# Variants of a minibinder against a CopZ zinc binding domain

We start with an 81-residue minibinder that lays its first and third helices against its target, a bacterial CopZ zinc binding domain-containing protein. Every structure and every effect on binding here is computed, not measured.

The target: MSDCCSSCCKQTSFPKKHKCPVNGKKYSLVSSSTIKHHIKDPWLWNETSQGYYFCSDPNCEVVYFGQDNSIIKKSSMRTEVGIKENNENSLICYCYGVTQKEAAENPDTRNFIIKETQQQNCACESRNPSGKCCLSDFPKQ

The starting design: SEPTRQHRQMLISRLAEERQMMNIPMNPAEQAEYDRLEQQMEELIRQSNLTNEEREQVMDQAQAVLLQMRRLGRRVRMRLQ

This is the structural model for those sequences.
């Protein structure tokens, strides 16, 4: 009888927020599996059992950091993190490869992403470096 | 080696995800584009005995191909609406 999944039995609760060691602002948890999808060399990353966090500050070089204040900077990312780039050709939706320019110029693209997200036809947890849905990053109309 | 096995397994898994997302009706031009992109991914996955620099290049190339597959999927799904 398997009445406890291994993740439930082995999970420890990590703080929901932690301060970025560089900018001092608090940011939310991101899974280590999300981090592994986006760094250049996930097989070389010294992952430990701790909370990891995504820095969403567009002006900060830090992308990820741990409770131990280890950091992963933009230069260590394979995925270009669109919110940290001043570039209309950077991505805003990673599941479908939508650039900031495309999102701004075509409301049909935004509406398409809304429909697909509502139908759970995206993998934002793995495909977005933040591990979160990209809709909040779209320009409000 | 262990690093080679890990990056290939990652690419295999990512291609499988895109194949599942592309299980949609495509016209002949879309199917031809998909087949070309899939072949590119399979060629990258087959590479072995890579140096660290070669692995970085393969991962960067795979990332670019996967992005093209995601954009193709968007175009197909928007057309089918």
């Amino acid at each position: 009888m398997s009445d406890c999944c291994s993740s439930c039995c082995k999970q420890t609760s990590f703080p929901k927020k932690h301060k970025c060691p560089v900018n001092g602002k608090k940011y939310s948890l991101v899974s280590s599996s999300t981090i592994k999808h986006h760094i250049k060399d996930p097989w070389l990353w010294n992952e430990t059992s701790q909370g990891y966090y995504f820095c969403s500050d567009p002006n900060c070089e830090v992308v990820y950091f741990g409770q131990d204040n280890s950091i992963i900077k933009k230069s260590s990312m394979r995925t270009e993190v669109g919110i940290k780039e001043n570039n209309e050709n950077s991505l805003i939706c990673y599941c479908y490869g939508v650039t900031q320019k495309e999102a701004a110029e075509n409301p049909d693209t935004r509406n398409f992403i809304i429909k697909e997200t509502q139908q759970q036809n995206c993998a934002c947890e793995s495909r977005n470096p933040s591990g979160k849905c990209c809709l909040s990053d779209f320009p409000k109309q | 080696s262990e690093p080679t096995r890990q990056h290939r397994q990652m690419l295999i898994s990512r291609l499988a995800e895109e194949r599942q997302m592309m299980n949609i009706p495509m016209n002949p031009a879309e199917q031809a584009e998909y087949d070309r992109l899939e072949q590119q991914m399979e060629e990258l996955i087959r590479q072995s005995n890579l140096t660290n620099e070669e692995r970085e290049q393969v991962m960067d190339q795979a990332q670019a191909v996967l992005l093209q597959m995601r954009r193709l999927g968007r175009r197909v799904r928007m057309r089918l609406q």

On the binder's first helix, Gln6, His7 and Met10 gather around target Trp43, Arg14 meets target His37, and Glu18 pairs with target Arg127. The third helix runs from target Trp43 and Arg78, past the target loop carrying Tyr96, to target Phe112. As we go, residues belong to the binder unless I assign them to the target.

Step 1. Here we examine M10L+R70H, and predicted binding is enhanced. Leu10 keeps target Pro42 but lets go of target Trp43. His70 preserves the arginine's hydrogen bond to the backbone of target Tyr94, and replaces a close approach of like charges with a hydrogen bond to target Arg127. Relief of that repulsion plausibly helps, though we cannot separate the mutations. Both are carried forward.

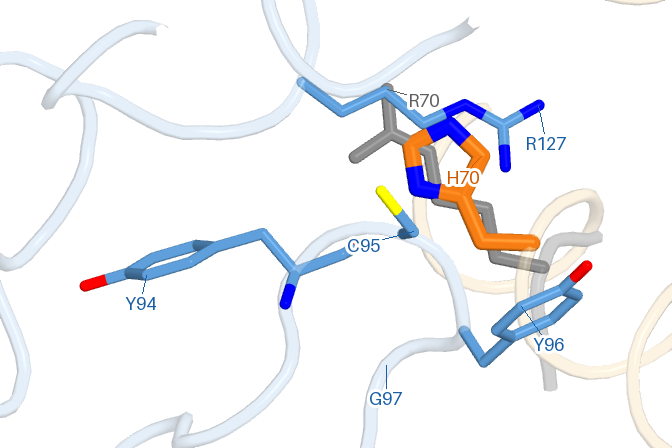
R70H, with the old side chain in gray, the new in orange, and target residues including Tyr94, Tyr96 and Arg127 in blue. Only one of the repeated predictions is pictured each time, with dashes for its possible hydrogen bonds; some don't hold up in repeat predictions, and the text doesn't count them.

Step 2. Carrying L67N+G73A, the binder forms a modelled interaction that roughly matches that of the best design so far. Asn67 gives up the leucine's contact with target Leu91, while Ala73 sets a methyl group against target Tyr96, which glycine hardly reaches. The loss and gain may offset each other. We keep neither mutation.

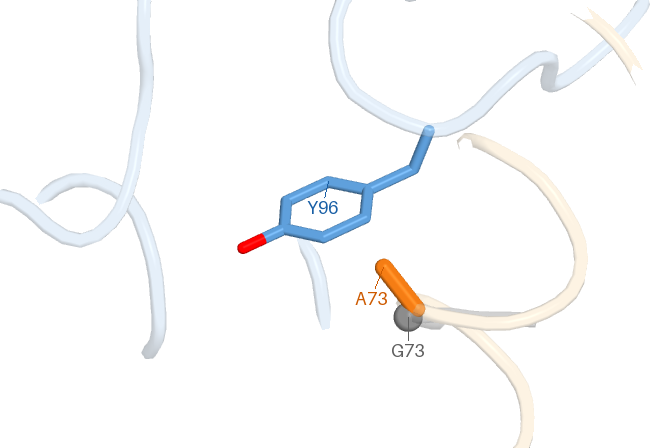
G73A beside target Tyr96.

Step 3. D60T+R77N yields a binder predicted to be about equivalent to the best design so far. Thr60 loses the salt bridge to target Arg78. Asn77 stays on target Phe112 but leaves target Tyr96 and the salt bridge with target Glu116. These charge pairs appear dispensable, perhaps because water competes for them. The design stays as it is.

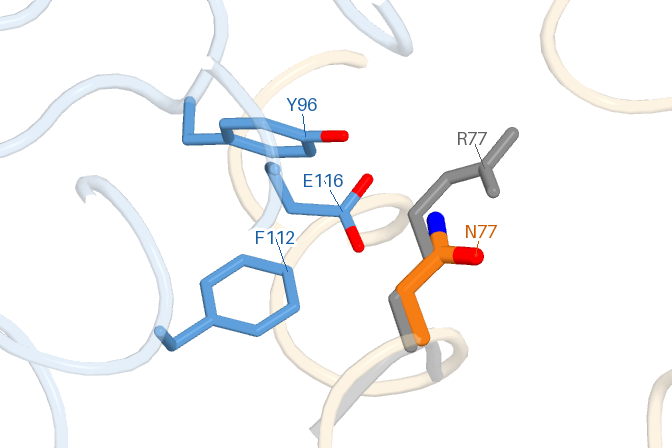
R77N with target Tyr96, Phe112 and Glu116.

Step 4. Once R74K+M78L is introduced, the binder is expected to hold the target more loosely. Lys74 still lies against the target's Tyr96, Val98 and Phe112, but lacks the arginine's hydrogen bond to the target backbone and its salt bridge with target Glu102. Leu78 touches target Phe112, as methionine does. The visible losses are at position 74, yet either mutation could be responsible, and both are dropped.

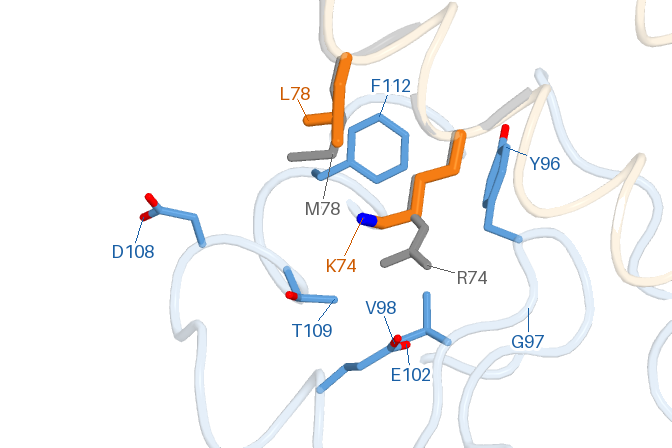
R74K+M78L among target residues including Tyr96, Glu102 and Phe112.

Step 5. Upon Q20R+E56K, the complex is predicted to form more readily. Glu56 pairs with target Arg78 but sits near the similarly negative target Asp41. Lys56 makes a salt bridge with that aspartate, and its backbone bonds to target Arg78. Position 20 has no lasting contact before or after this step, so removing the repulsion is the likelier explanation, though it is not isolated. Both mutations go forward.

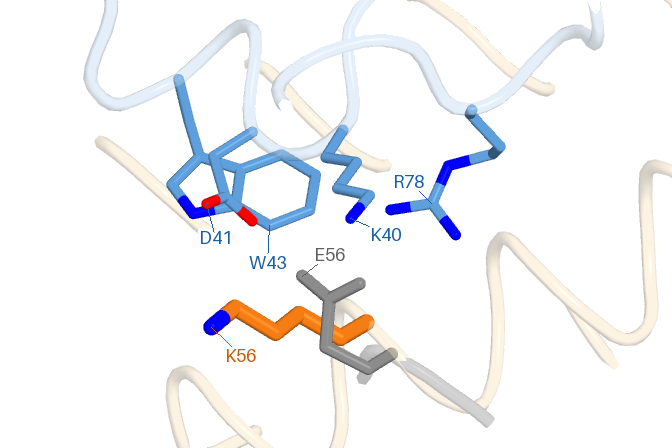
E56K with target Lys40, Asp41, Trp43 and Arg78.

Step 6. Now we examine P3F+K56A, and computed binding is essentially unaffected. Phe3 rests on target Trp43, as proline does. Ala56 keeps the backbone bond to target Arg78 but cannot pair with target Asp41. This suggests that avoiding a negative charge here matters more than making a salt bridge. We stay with Pro3 and Lys56.

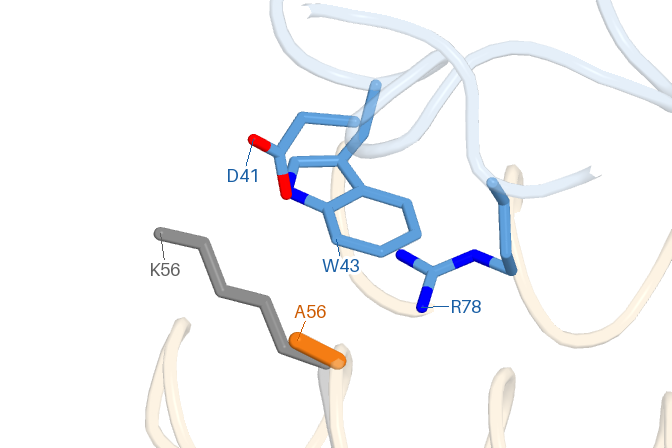
K56A with target Asp41, Trp43 and Arg78.

Step 7. Carrying H7M+R14M, the binder forms a predicted interaction stronger than that of the best design so far. Met7 takes over the contact with target Trp43. Met14 stays against target His37, without the arginine's hydrogen bond to its backbone. Flexible, nonpolar methionine may suit these aromatic rings better, but the credit belongs to the pair, and we keep both.

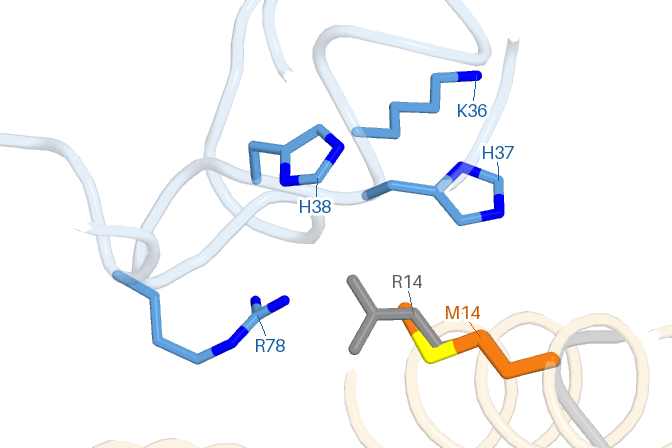
R14M with target Lys36, His37, His38 and Arg78.

Step 8. N52R+Q81A, applied to this design, yields a looser binder in the prediction. Asn52 hydrogen-bonds to target Trp43, and Gln81 to target Glu116. Their replacements lose those bonds, Arg52 only brushing target Asp41 and Ala81 target Lys115. Weaker anchoring at either end of the third helix may account for the result. Neither mutation stays.

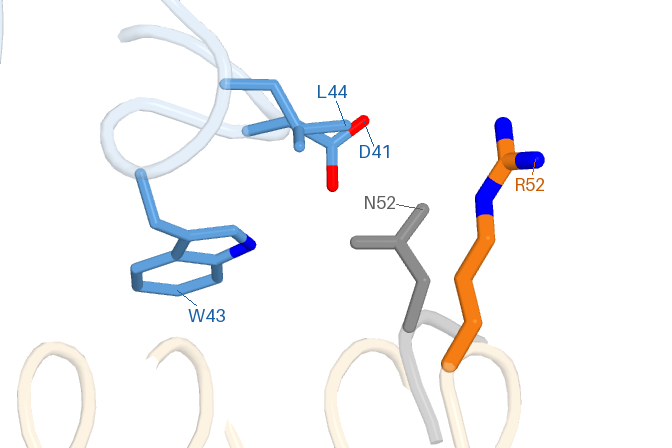
N52R near target Asp41, Trp43 and Leu44.

Step 9. With L10Q+E18Y in place, the binder is expected to bind far more loosely. Gln10 keeps the leucine's contact with target His37, adds a hydrogen bond to it and reaches target Lys36. Tyr18, however, scarcely meets target Arg127, where glutamate makes a salt bridge. The lost charge pair, the added polarity at position 10, or both could be costly. We discard the pair.

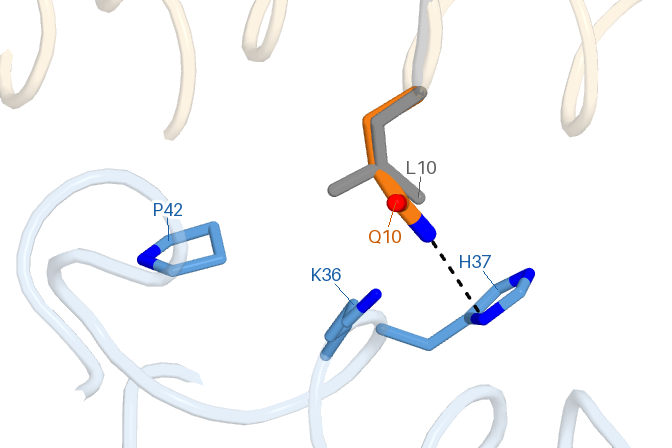
L10Q with target Lys36, His37 and Pro42.

Step 10. Upon L10Y+M21Q, the modelled complex forms much less readily. Tyr10 leaves target His37 for the target's Lys36, Pro42 and Trp43. Gln21 loses the methionine's fit against the target's Asn121 and Cys122, and nearby Glu17 loses the target's Ala123, Ser126 and Arg127. Extra bulk at one position or polarity at the other may unseat the first helix. Both are set aside.

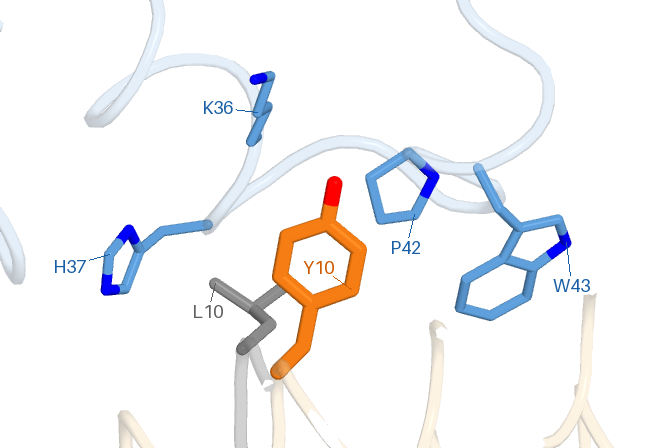
L10Y with target Lys36, His37, Pro42 and Trp43.

Step 11. Next we examine R55L+H70W, and predicted binding is diminished. Leu55 maintains the contact with target Trp43. Trp70 lies against the target's Tyr94, Tyr96 and Arg127, but without the histidine's hydrogen bonds. This site may prefer a compact polar ring, although position 55 could share the blame. Arg55 and His70 remain.

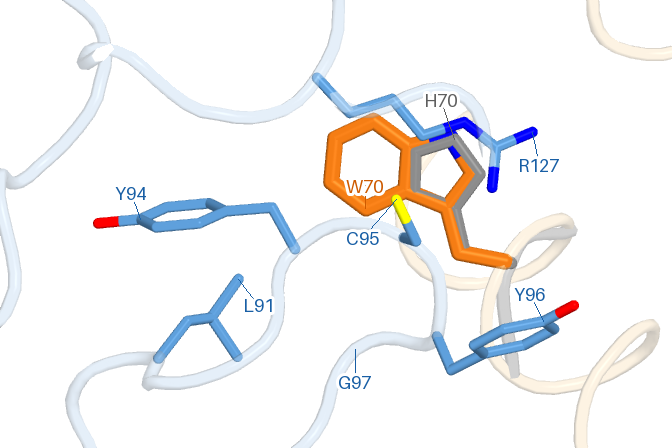
H70W among target residues including Tyr94, Tyr96 and Arg127.

Step 12. Carrying K56V+R74H, the binder forms a computed interaction about level with that of the best design so far. Val56 only grazes the target's Lys40, Asp41 and Trp43, which lysine lies against. His74 keeps the arginine's packing partners but loses its polar bonds, so that loss alone need not explain step 4. Here Arg71 picks up target Glu102, which may compensate. Neither mutation is retained.

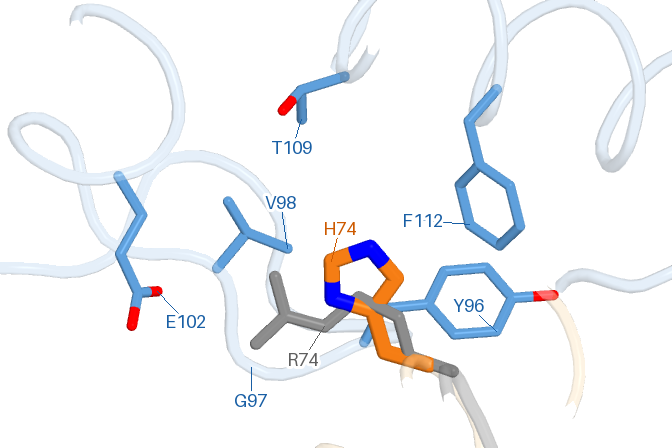
R74H with target residues including Tyr96, Val98, Glu102 and Phe112.

Step 13. S13E+Q63E yields a binder of much the same predicted strength. Glu13 just reaches target His37, where serine has no stable contact. Glu63 exchanges hydrogen bonds with the target's Arg78 and Thr79 for a salt bridge to that arginine, apparently an even trade. The best design so far is unchanged.

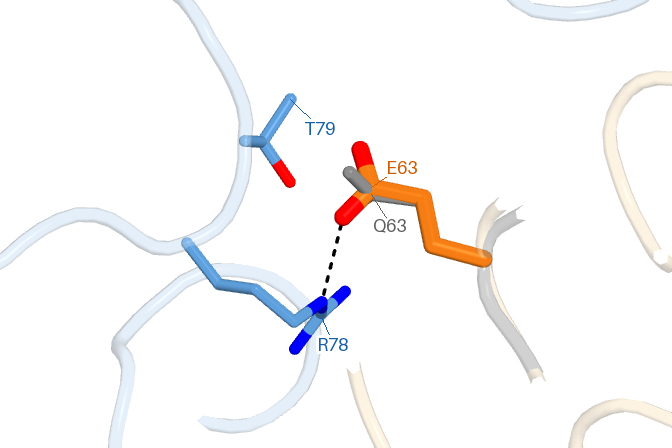
Q63E beside target Arg78 and Thr79.

Step 14. Once L67K+R77T is introduced, the binder is predicted to bind far more loosely. Lys67 loses target Leu91. Thr77 loses the target's Tyr96 and Asn121 and the salt bridge with target Glu116. Similar losses are tolerated in steps 2 and 3, so the contacts do not explain so large a drop. The new charge at position 67, or threonine's poor fit to a helix, might contribute. We keep neither.

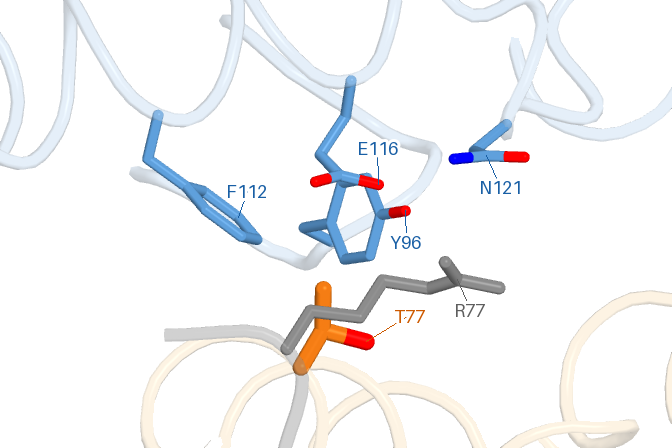
R77T with target Tyr96, Phe112, Glu116 and Asn121.

Step 15. Upon M59D+Q63S, the complex is computed to form far less readily. Met59 spans the target's Trp43 and Arg78, whereas Asp59 pairs with the arginine and abandons the tryptophan. Ser63 loses the hydrogen bonds to the target's Arg78 and Thr79. Asn52 and Arg55 also release target Trp43, so a new salt bridge seems poor compensation for uncovering that ring. Both mutations are dropped.

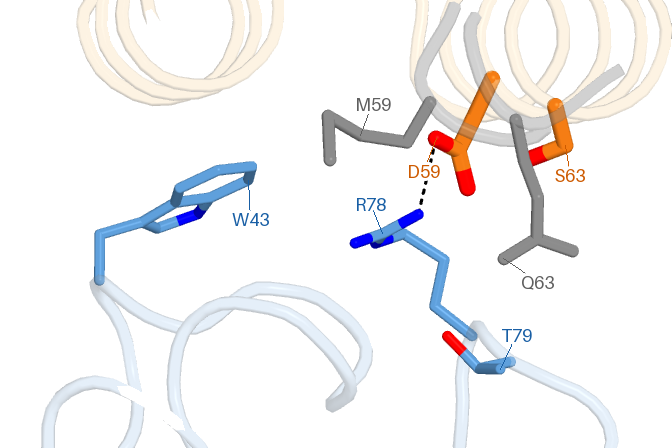
M59D+Q63S with target Trp43, Arg78 and Thr79.

Step 16. Here we examine E18D+R55P, and modelled binding is reduced. Asp18 still pairs with target Arg127, and Pro55 still touches target Trp43. But Asn52 and Lys56 lose that tryptophan, and Gln63 loses its bond to target Thr79. Proline may distort the third helix, though the shorter acid could matter too. Neither is carried forward.

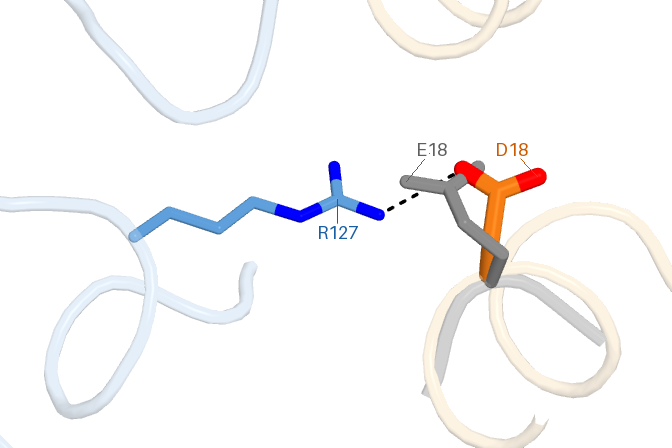
E18D beside target Arg127.

The best design overall comes from step 7 and carries H7M+M10L+R14M+Q20R+E56K+R70H. It is predicted to bind far better than the start, with a confidently modelled interface.

Its sequence: SEPTRQMRQLLISMLAEERRMMNIPMNPAEQAEYDRLEQQMEELIRQSNLTNEERKQVMDQAQAVLLQMHRLGRRVRMRLQ

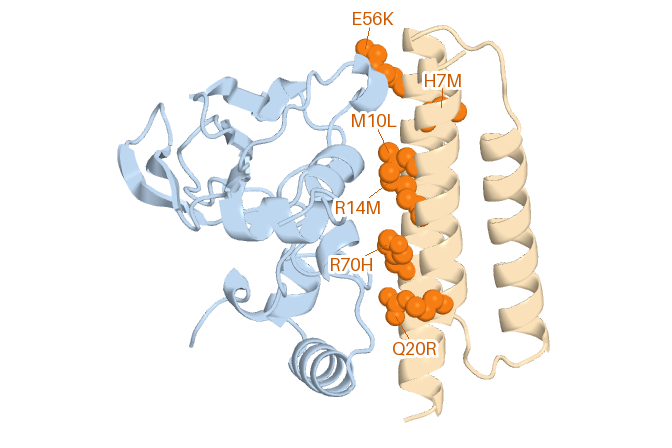
The whole final complex, with the target pale blue, the binder pale orange, and side chains that differ from the start as orange spheres.

So what does this target want? Because the mutations come in pairs, each preference is an inference. The predictions favor nonpolar side chains of moderate size around the target's His37 and Trp43, supplied by Met7, Leu10, Met14 and Met59, with a hydrogen bond from Asn52. Around target Arg127, they favor the acids Glu17 and Glu18 and a compact hydrogen-bonding His70, with Met21 against the target's Asn121 and Cys122. Arg74 and Met78 suit the surface around target Phe112, although histidine can serve at 74.

There is some freedom, too. Position 56, beside target Asp41, accepts lysine, alanine or valine, and position 63 accepts glutamine or glutamate, both long enough to engage target Arg78. The predictions argue against an acid at 56 or 59, arginine or tryptophan at 70, polar or bulky replacements at 10 and 21, losing the acid at 18, lysine at 67 together with threonine at 77, and proline within the third helix.